Reading a minibinder's interface with lipoprotein NlpC

The binder covers a surface of lipoprotein NlpC made largely of loops, with some strand and a short stretch of helix. Serines and threonines offer hydrogen bonds there, aromatic rings offer packing, and one edge is positively charged. The structures and outcomes here all come from computation, and none has been checked by experiment.

Target: MRMGLLFVVLLLVGCSHRAPPVNGRLSDSITVIAQLNDQLGSWRGTPYRYGGMSRKGVDCSGFVYLTFRDKFDLQLPRSTAAQSDIGTRISKEDLLPGDLVFFRTGSGENGLHVGIYDTDNAFIHASTSQGVIRSSLDNVYWRKVFWQARRI

Starting binder, 93 residues: QNKYEKKLEEVEEFMKFAKELSGTPEEAYEKAKEYVKSKGLEDEFYKFYKELLEEIEEEGEIDEDVVQGYMDAFADFLMYRAHKELEKELAQQ

A model of the two together, with the target as the first chain:
Amino acid sequence: MRMGLLFVVLLLVGCSHRAPPVNGRLSDSITVIAQLNDQLGSWRGTPYRYGGMSRKGVDCSGFVYLTFRDKFDLQLPRSTAAQSDIGTRISKEDLLPGDLVFFRTGSGENGLHVGIYDTDNAFIHASTSQGVIRSSLDNVYWRKVFWQARRI
Amino acid sequence: QNKYEKKLEEVEEFMKFAKELSGTPEEAYEKAKEYVKSKGLEDEFYKFYKELLEEIEEEGEIDEDVVQGYMDAFADFLMYRAHKELEKELAQQ
């Protein structure tokens, strides 16, 4: 009885990080998706501005910082480089809504760019060309410059 | 005013071009390439993103995904050029 209960608890806690979502995780993912859609709806088209932290202009890590503060009540580091070092490294096939996706574009601070994964192999971010938008990880450019992903 | 601000103006000008870009994917791609050429940046951009641009040229079919990727790559290239000017100016202080 005790050994069987311990194995069940360990399987529920320890092994689920890489498995498909179970009932509770699906509910959490739905909430995260709704919050990211709301953020995108409010911020869409906000122009890119290096160092920006407002609706008049925002950079990639600034958009991530504000999103996590305002939607998830989490304070992340402000810079892209610092954001790339937090949390747990996640393989591209294991992405869940809210994971951070990082790119080596050469253009941003330290040559790095960051977005927030939502669904359907897509992410929201402040792009240099279009400001705050949703882009695809399957895009010819974004797949080429993809670096890593992180779960907070 | 200075070289950094001039490069930022080039980025902003491209953002306006990108926002107004229209037509079929093939037409938009040709307009984007003409824009790059008109700025005298075709060779420099090619060297910066060689593998990407070779992959696009080899596909043969131009869809919205290709146009978006080309535009995003060029915007990031222009911003890289601006950041390099900023680095030079800060090093002079």
């Amino acid at each position: 009885m005790r050994m069987g209960l311990l194995f069940v608890v360990l399987l529920l806690v320890g092994c689920s990080h890489r498995a498909p979502p179970v009932n509770g995780r699906l509910s959490d993912s739905i909430t995260v998706i709704a919050q990211l859609n709301d953020q995108l709806g409010s911020w869409r088209g906000t122009p890119y501005r290096y160092g920006g932290m407002s609706r008049k202009g925002v950079d990639c890590s600034g958009f991530v910082y504000l999103t996590f503060r305002d939607k998830f009540d989490l304070q992340l580091p402000r810079s892209t480089a610092a954001q790339s070092d937090i949390g747990t490294r996640i393989s591209k096939e294991d992405l869940l809504p809210g994971d951070l996706v990082f790119f080596r574009t050469g253009s941003g601070e330290n040559g790095l760019h960051v977005g927030i994964y939502d669904t359907d192999n897509a992410f929201i971010h402040a792009s240099t060309s279009q400001g705050v938008i949703r882009s695809s990880l399957d895009n010819v450019y974004w797949r080429k410059v993809f670096w890593q992903a992180r779960r907070i | 005013q200075n070289k950094y601000e001039k490069k930022l103006e080039e980025v902003e000008e491209f953002m306006k071009f990108a926002k107004e870009l229209s037509g079929t994917p093939e037409e938009a791609y040709e307009k984007a390439k003409e824009y790059v050429k008109s700025k005298g940046l075709e060779d420099e951009f090619y060297k910066f993103y060689k593998e990407l641009l070779e992959e696009i040229e080899e596909e043969g079919e131009i869809d919205e995904d290709v146009v978006q990727g080309y535009m995003d790559a060029f915007a990031d290239f222009l911003m890289y050029r601006a950041h390099k000017e900023l680095e030079k100016e800060l090093a002079q202080q």

The binder lays helix 4 across target T128, S129 and Y141, with helices 1 and 3 alongside. Every edit is to the binder, and each mutant is compared with the baseline, the best design so far.

1. Weaker or stronger: the binder with G69W? Result: Far weaker, the model predicts. Binder G69, in helix 4, only grazes target N139, V140 and Y141, and the mutant finds no reliable binding position. Glycine probably lets the helix sit closer than a bulky indole can, so it stays.

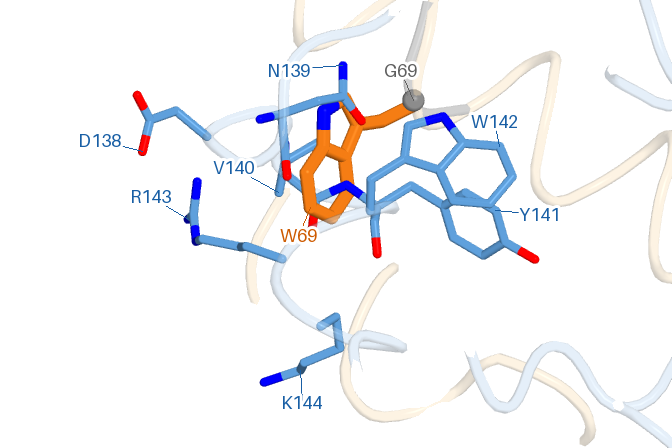
G69W laid onto the baseline's pose near target N139, V140 and Y141, with the old side chain gray, the new one orange and target residues blue. Only one of the repeated predictions is pictured each time, with dashes for its possible hydrogen bonds; some don't hold up in repeat predictions, and the text doesn't count them.

2. Could E51I with D76P boost affinity? Result: No, predicted binding drops sharply. Binder E51, in helix 3, merely brushes target K144, whereas D76, in helix 4, hydrogen-bonds to target S107, T128 and Y141. The mutant has no dependable placement and is discarded. Proline cannot make those bonds and tends to kink helices, making it the likelier culprit, though neither edit is tested alone.

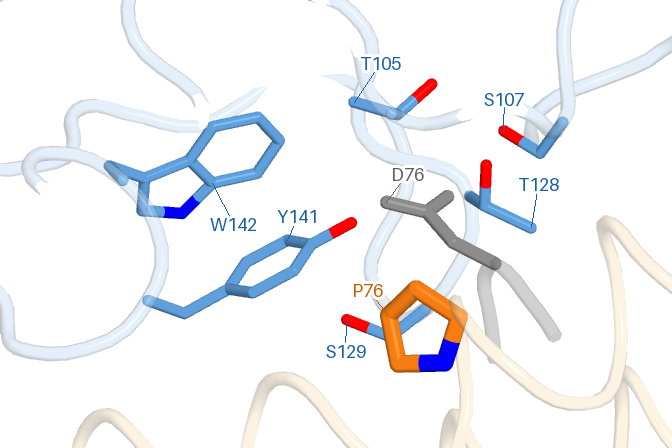
D76P laid onto the baseline's pose beside target S107, T128 and Y141.

3. If F48M and D76N were made, would you expect a stronger or weaker binder? Result: Stronger, by prediction. Binder position 48, in helix 3, skims target T105 before and after. N76 keeps the aspartate's hydrogen bonds without its charge, and packs against target T105 in place of Y141. A neutral amide may suit this uncharged patch, but the credit cannot be divided. Both edits enter the baseline.

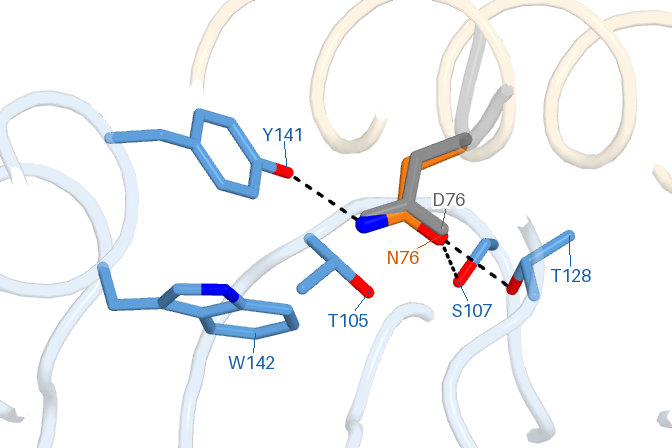
D76N among target T105, S107, T128 and Y141.

4. Is G69D worth synthesizing for tighter binding? Result: No, it is predicted to bind much worse. The glycine's light touch on target N139 through Y141 gives way to no credible arrangement. Aspartate is much smaller than tryptophan, which suggests there is little room for any side chain. G69 remains.

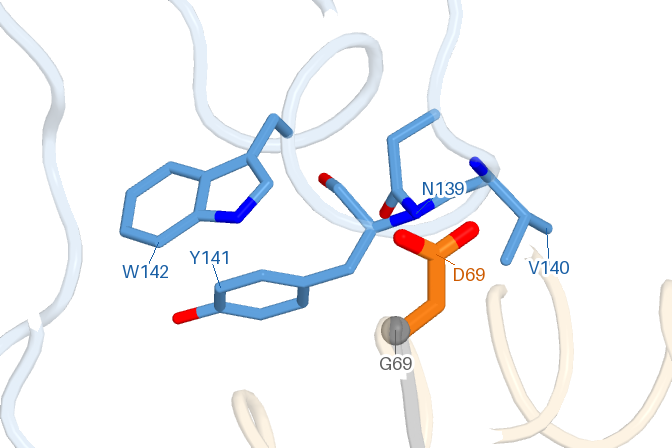
G69D laid onto the baseline's pose next to target N139, V140 and Y141.

5. How would you rate V66I with N76E? Result: Most likely harmful to predicted binding. In helix 4, I66 rests against target V140, which valine hardly reached. E76 keeps hydrogen bonds to target S107 and T128 but trades the one to Y141 for one to T105. A longer, charged side chain may fit less well, or the isoleucine may crowd its surroundings. Neither is kept.

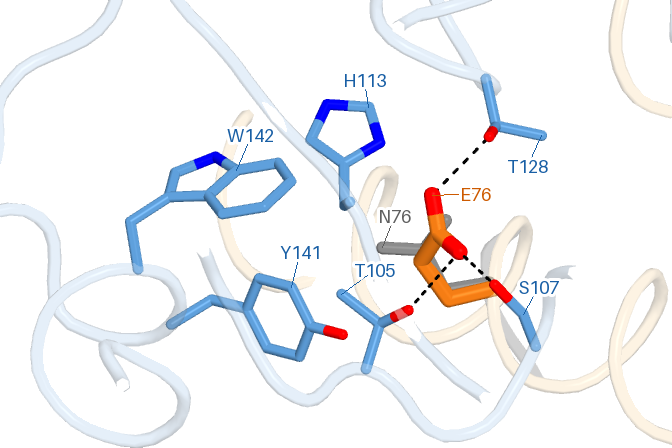
N76E with target T105, S107, T128 and Y141.

6. Does M15Q make the binder weaker or stronger? Result: Stronger, in the model. Binder M15, in helix 1, lies against target Y48 and T128; glutamine instead hydrogen-bonds to the backbone of T128. Binder H83 also gains a bond to the backbone of target G108. An amide of about methionine's length plausibly suits a loop with exposed backbone groups. Q15 joins the baseline.

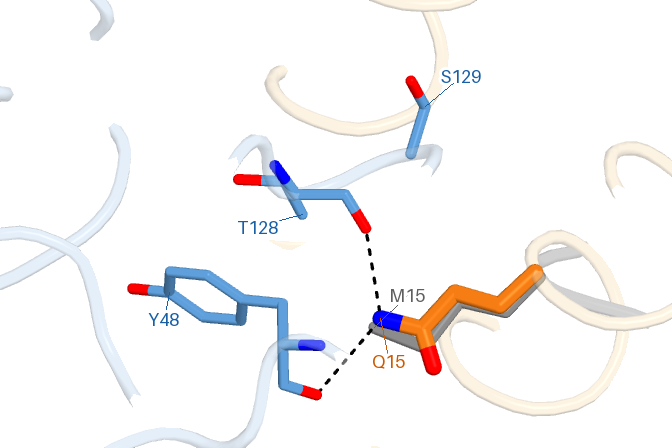
M15Q beside target Y48, T128 and S129.

7. Could Y49E raise affinity? Result: No, predicted binding stays level. Binder Y49, in helix 3, hydrogen-bonds to the backbone of target T105 and to Y141, and also packs against Y141. Glutamate retains only a faint contact with Y141. The tyrosine apparently contributes less than its contacts suggest, but the baseline keeps it.

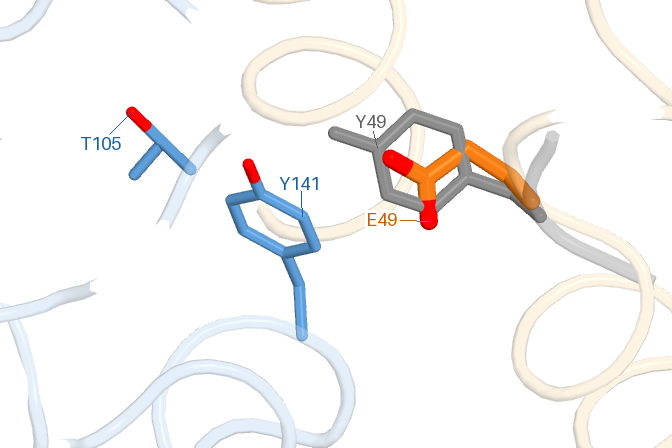
Y49E near target T105 and Y141.

8. With D65W, would you call the binder stronger or weaker? Result: Much weaker, as computed. Binder D65, early in helix 4, hydrogen-bonds to target N139 through both side chain and backbone. Tryptophan leans on target S136 and N139 but makes neither bond. This spot seems to want a small polar anchor, and D65 stays.

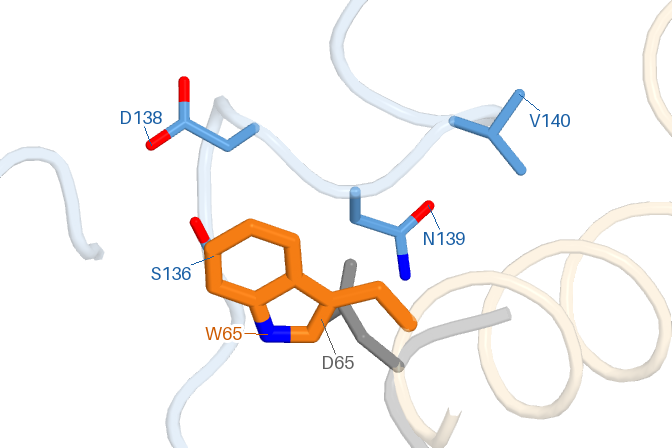
D65W with target S136 and N139.

9. Is the mutant with Y49N and A75G worth making? Result: Yes, it is predicted to bind more tightly. N49 gives up the tyrosine's bonds and only grazes target Y141. In helix 4, A75 packs against target T128 and S129, whereas G75 hydrogen-bonds to T128 through its backbone. Binder F14 now meets target S129, Q15 swaps its T128 bond for packing on target Y48 and T128, and N76 loses its bond to target S107. Removing the methyl may let the helix settle closer, though neither edit is isolated. Both are carried forward.

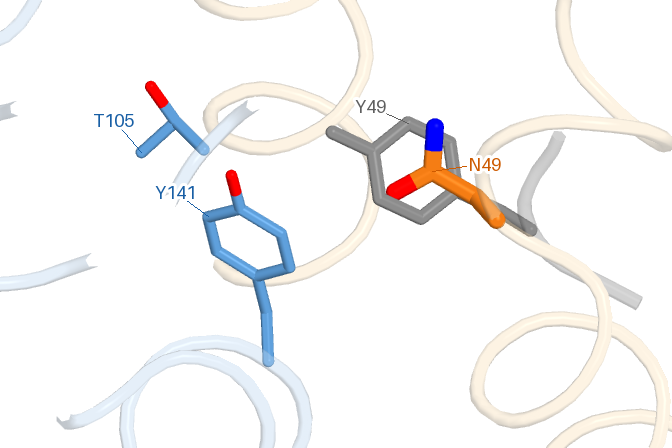
Y49N near target T105 and Y141.

10. How do N76Q and H83M rate as a modification? Result: Probably neutral for predicted binding. Q76 still hydrogen-bonds to target T128, and reaches T105 and H113 while losing the bond to Y141. Farther along helix 4, M83 packs against target Y50 and N110 just as histidine does. The exchanges may simply balance, and the baseline stands.

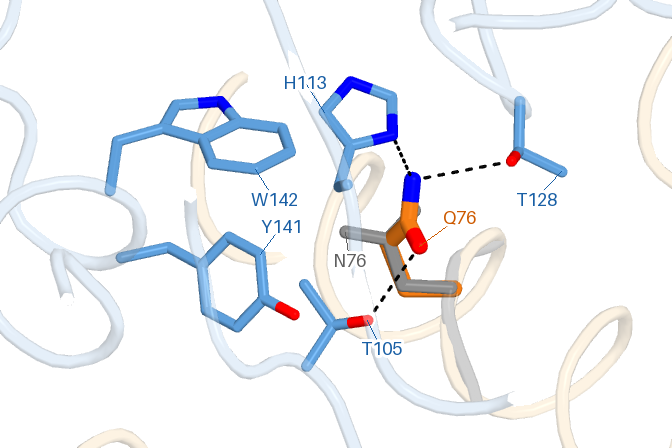
N76Q among target T105, H113, T128 and Y141.

11. Weaker or stronger: the binder with M79N and E87S? Result: Neither, by prediction. Both lie in helix 4. M79 rests on target Y48, Y50 and T128; asparagine loses Y50 but adds a hydrogen bond to Y48. S87 preserves the glutamate's bond to target N110. Binder L86 picks up Y50, perhaps compensating. Neither edit is adopted.

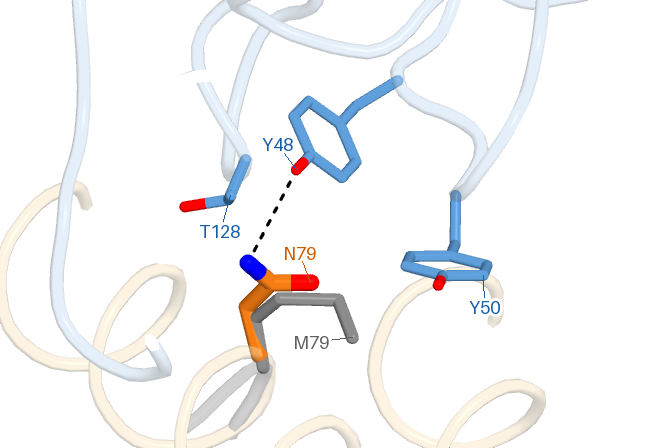
M79N with target Y48, Y50 and T128.

12. Could D72M tighten binding? Result: No, it is expected to loosen it. Binder D72, in helix 4, hydrogen-bonds to target S127, S129 and W142. Methionine packs against target S127, Q130, Y141 and W142 but makes none of those bonds. The hydroxyls and indole NH likely need a good acceptor, so the aspartate is retained.

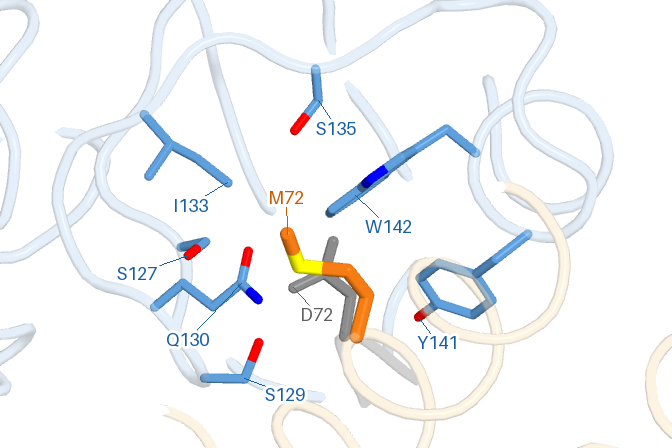
D72M among target S127, S129, Q130, Y141 and W142.

13. If E51Q and M79I were made, would the binder be stronger or weaker? Result: Neither; predicted binding is comparable. Q51 packs against target K144, which glutamate scarcely meets. I79 keeps target Y48 and T128 but loses Y50, as asparagine does. Position 79 appears to accept varied chemistry, at least in these pairings. The baseline is unchanged.

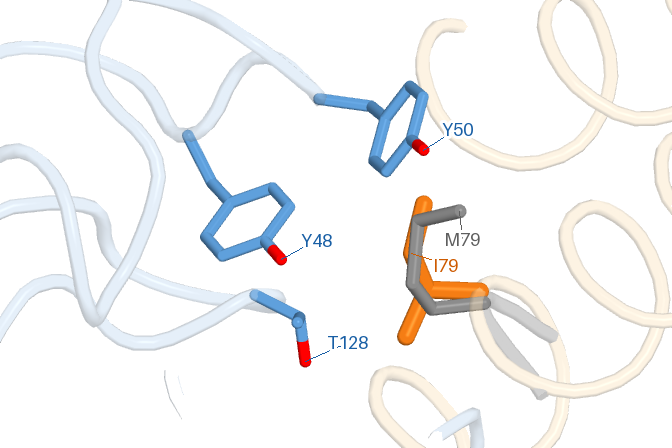
M79I beside target Y48, Y50 and T128.

14. Is F14N with N76D worth synthesizing? Result: Probably not; modelled binding looks unchanged. In helix 1, N14 largely gives up the phenylalanine's packing on target S129. D76 keeps the asparagine's hydrogen bonds to target T128 and Y141. This cautions against crediting the gain in mutant 3 to charge removal alone. The baseline keeps F14 and N76.

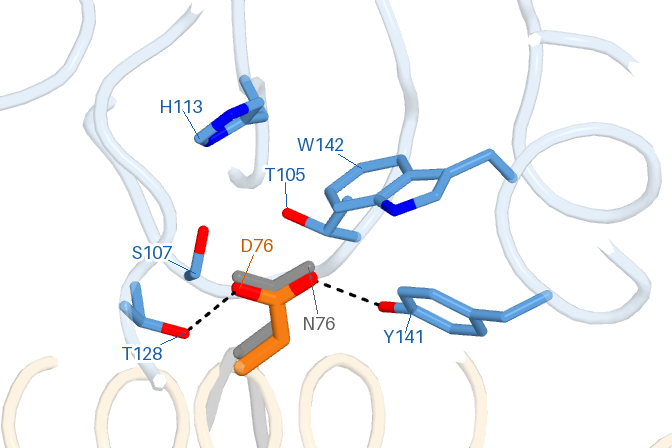
N76D with target T105, S107, T128 and Y141.

15. What rating would you give E55Y with D65A? Result: Harmful, the prediction says. Binder E55, in helix 3, forms salt bridges with target R143 and K144, while tyrosine only packs on target V140. A65 keeps the backbone bond to target N139 but loses the aspartate's other bonds to N139 and V140. Either loss could explain the decline, and both acids stay.

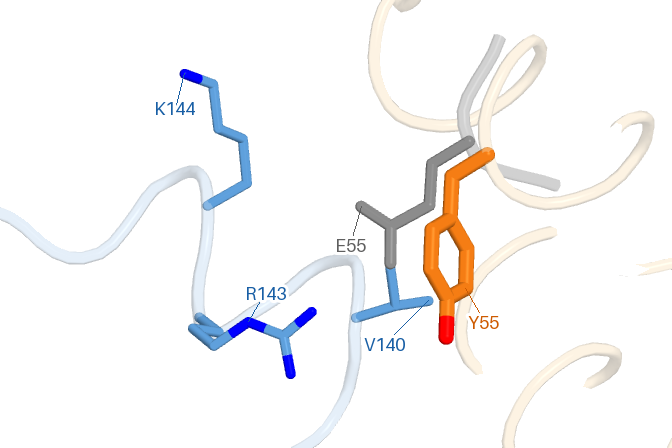
E55Y near target V140, R143 and K144.

16. Weaker or stronger: the binder with L8I and M48A? Result: Neither, as modelled. Binder L8, in helix 1, packs on target Y50, and binder M48 brushes target T105 and G106. Neither replacement holds a lasting contact, so both positions look peripheral. The edits are not kept.

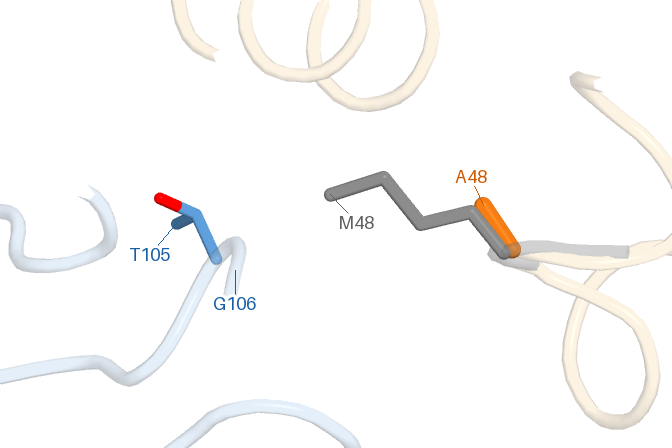
M48A near target T105 and G106.

The best design overall is mutant 9, which carries M15Q, F48M, Y49N, A75G and D76N. It is predicted to bind far better than the start, with a confidently modelled interface.

Final binder: QNKYEKKLEEVEEFQKFAKELSGTPEEAYEKAKEYVKSKGLEDEFYKMNKELLEEIEEEGEIDEDVVQGYMDAFGNFLMYRAHKELEKELAQQ

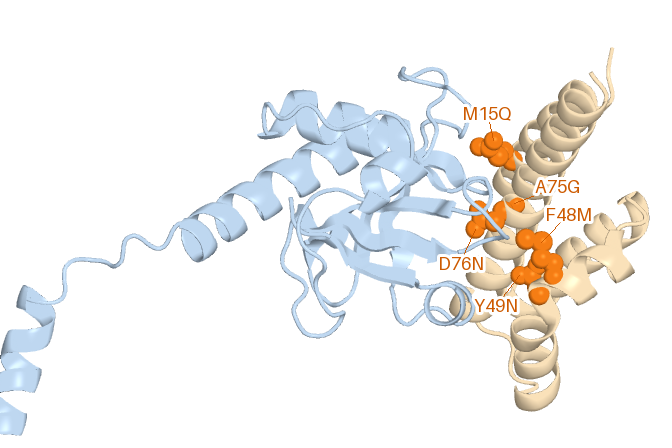
The whole final complex, with the target pale blue, the binder pale orange and side chains that differ from the start as orange spheres.

The predictions favor a close-lying helix 4 with short polar anchors: binder D65 at target N139 and V140, D72 at target S127, S129 and W142, and asparagine or aspartate at 76 facing target T128 and Y141. They favor glycine at binder position 69, and possibly at 75, where it helps in combination with Y49N.

Around that core, they favor glutamine at binder position 15, beside target Y48 and T128, and probably an acid at 55 for target R143 and K144. Binder L52 and A73 supply nonpolar packing on target Y141, and Y80 covers the loop around target S107, although these are never varied. Binder positions 8, 14, 48, 49, 79, 83 and 87 look more forgiving.

The changes to avoid, by these predictions, are a bulky or charged side chain at binder position 69, hydrophobic replacements for the aspartates at 65 and 72, and most likely proline at 76.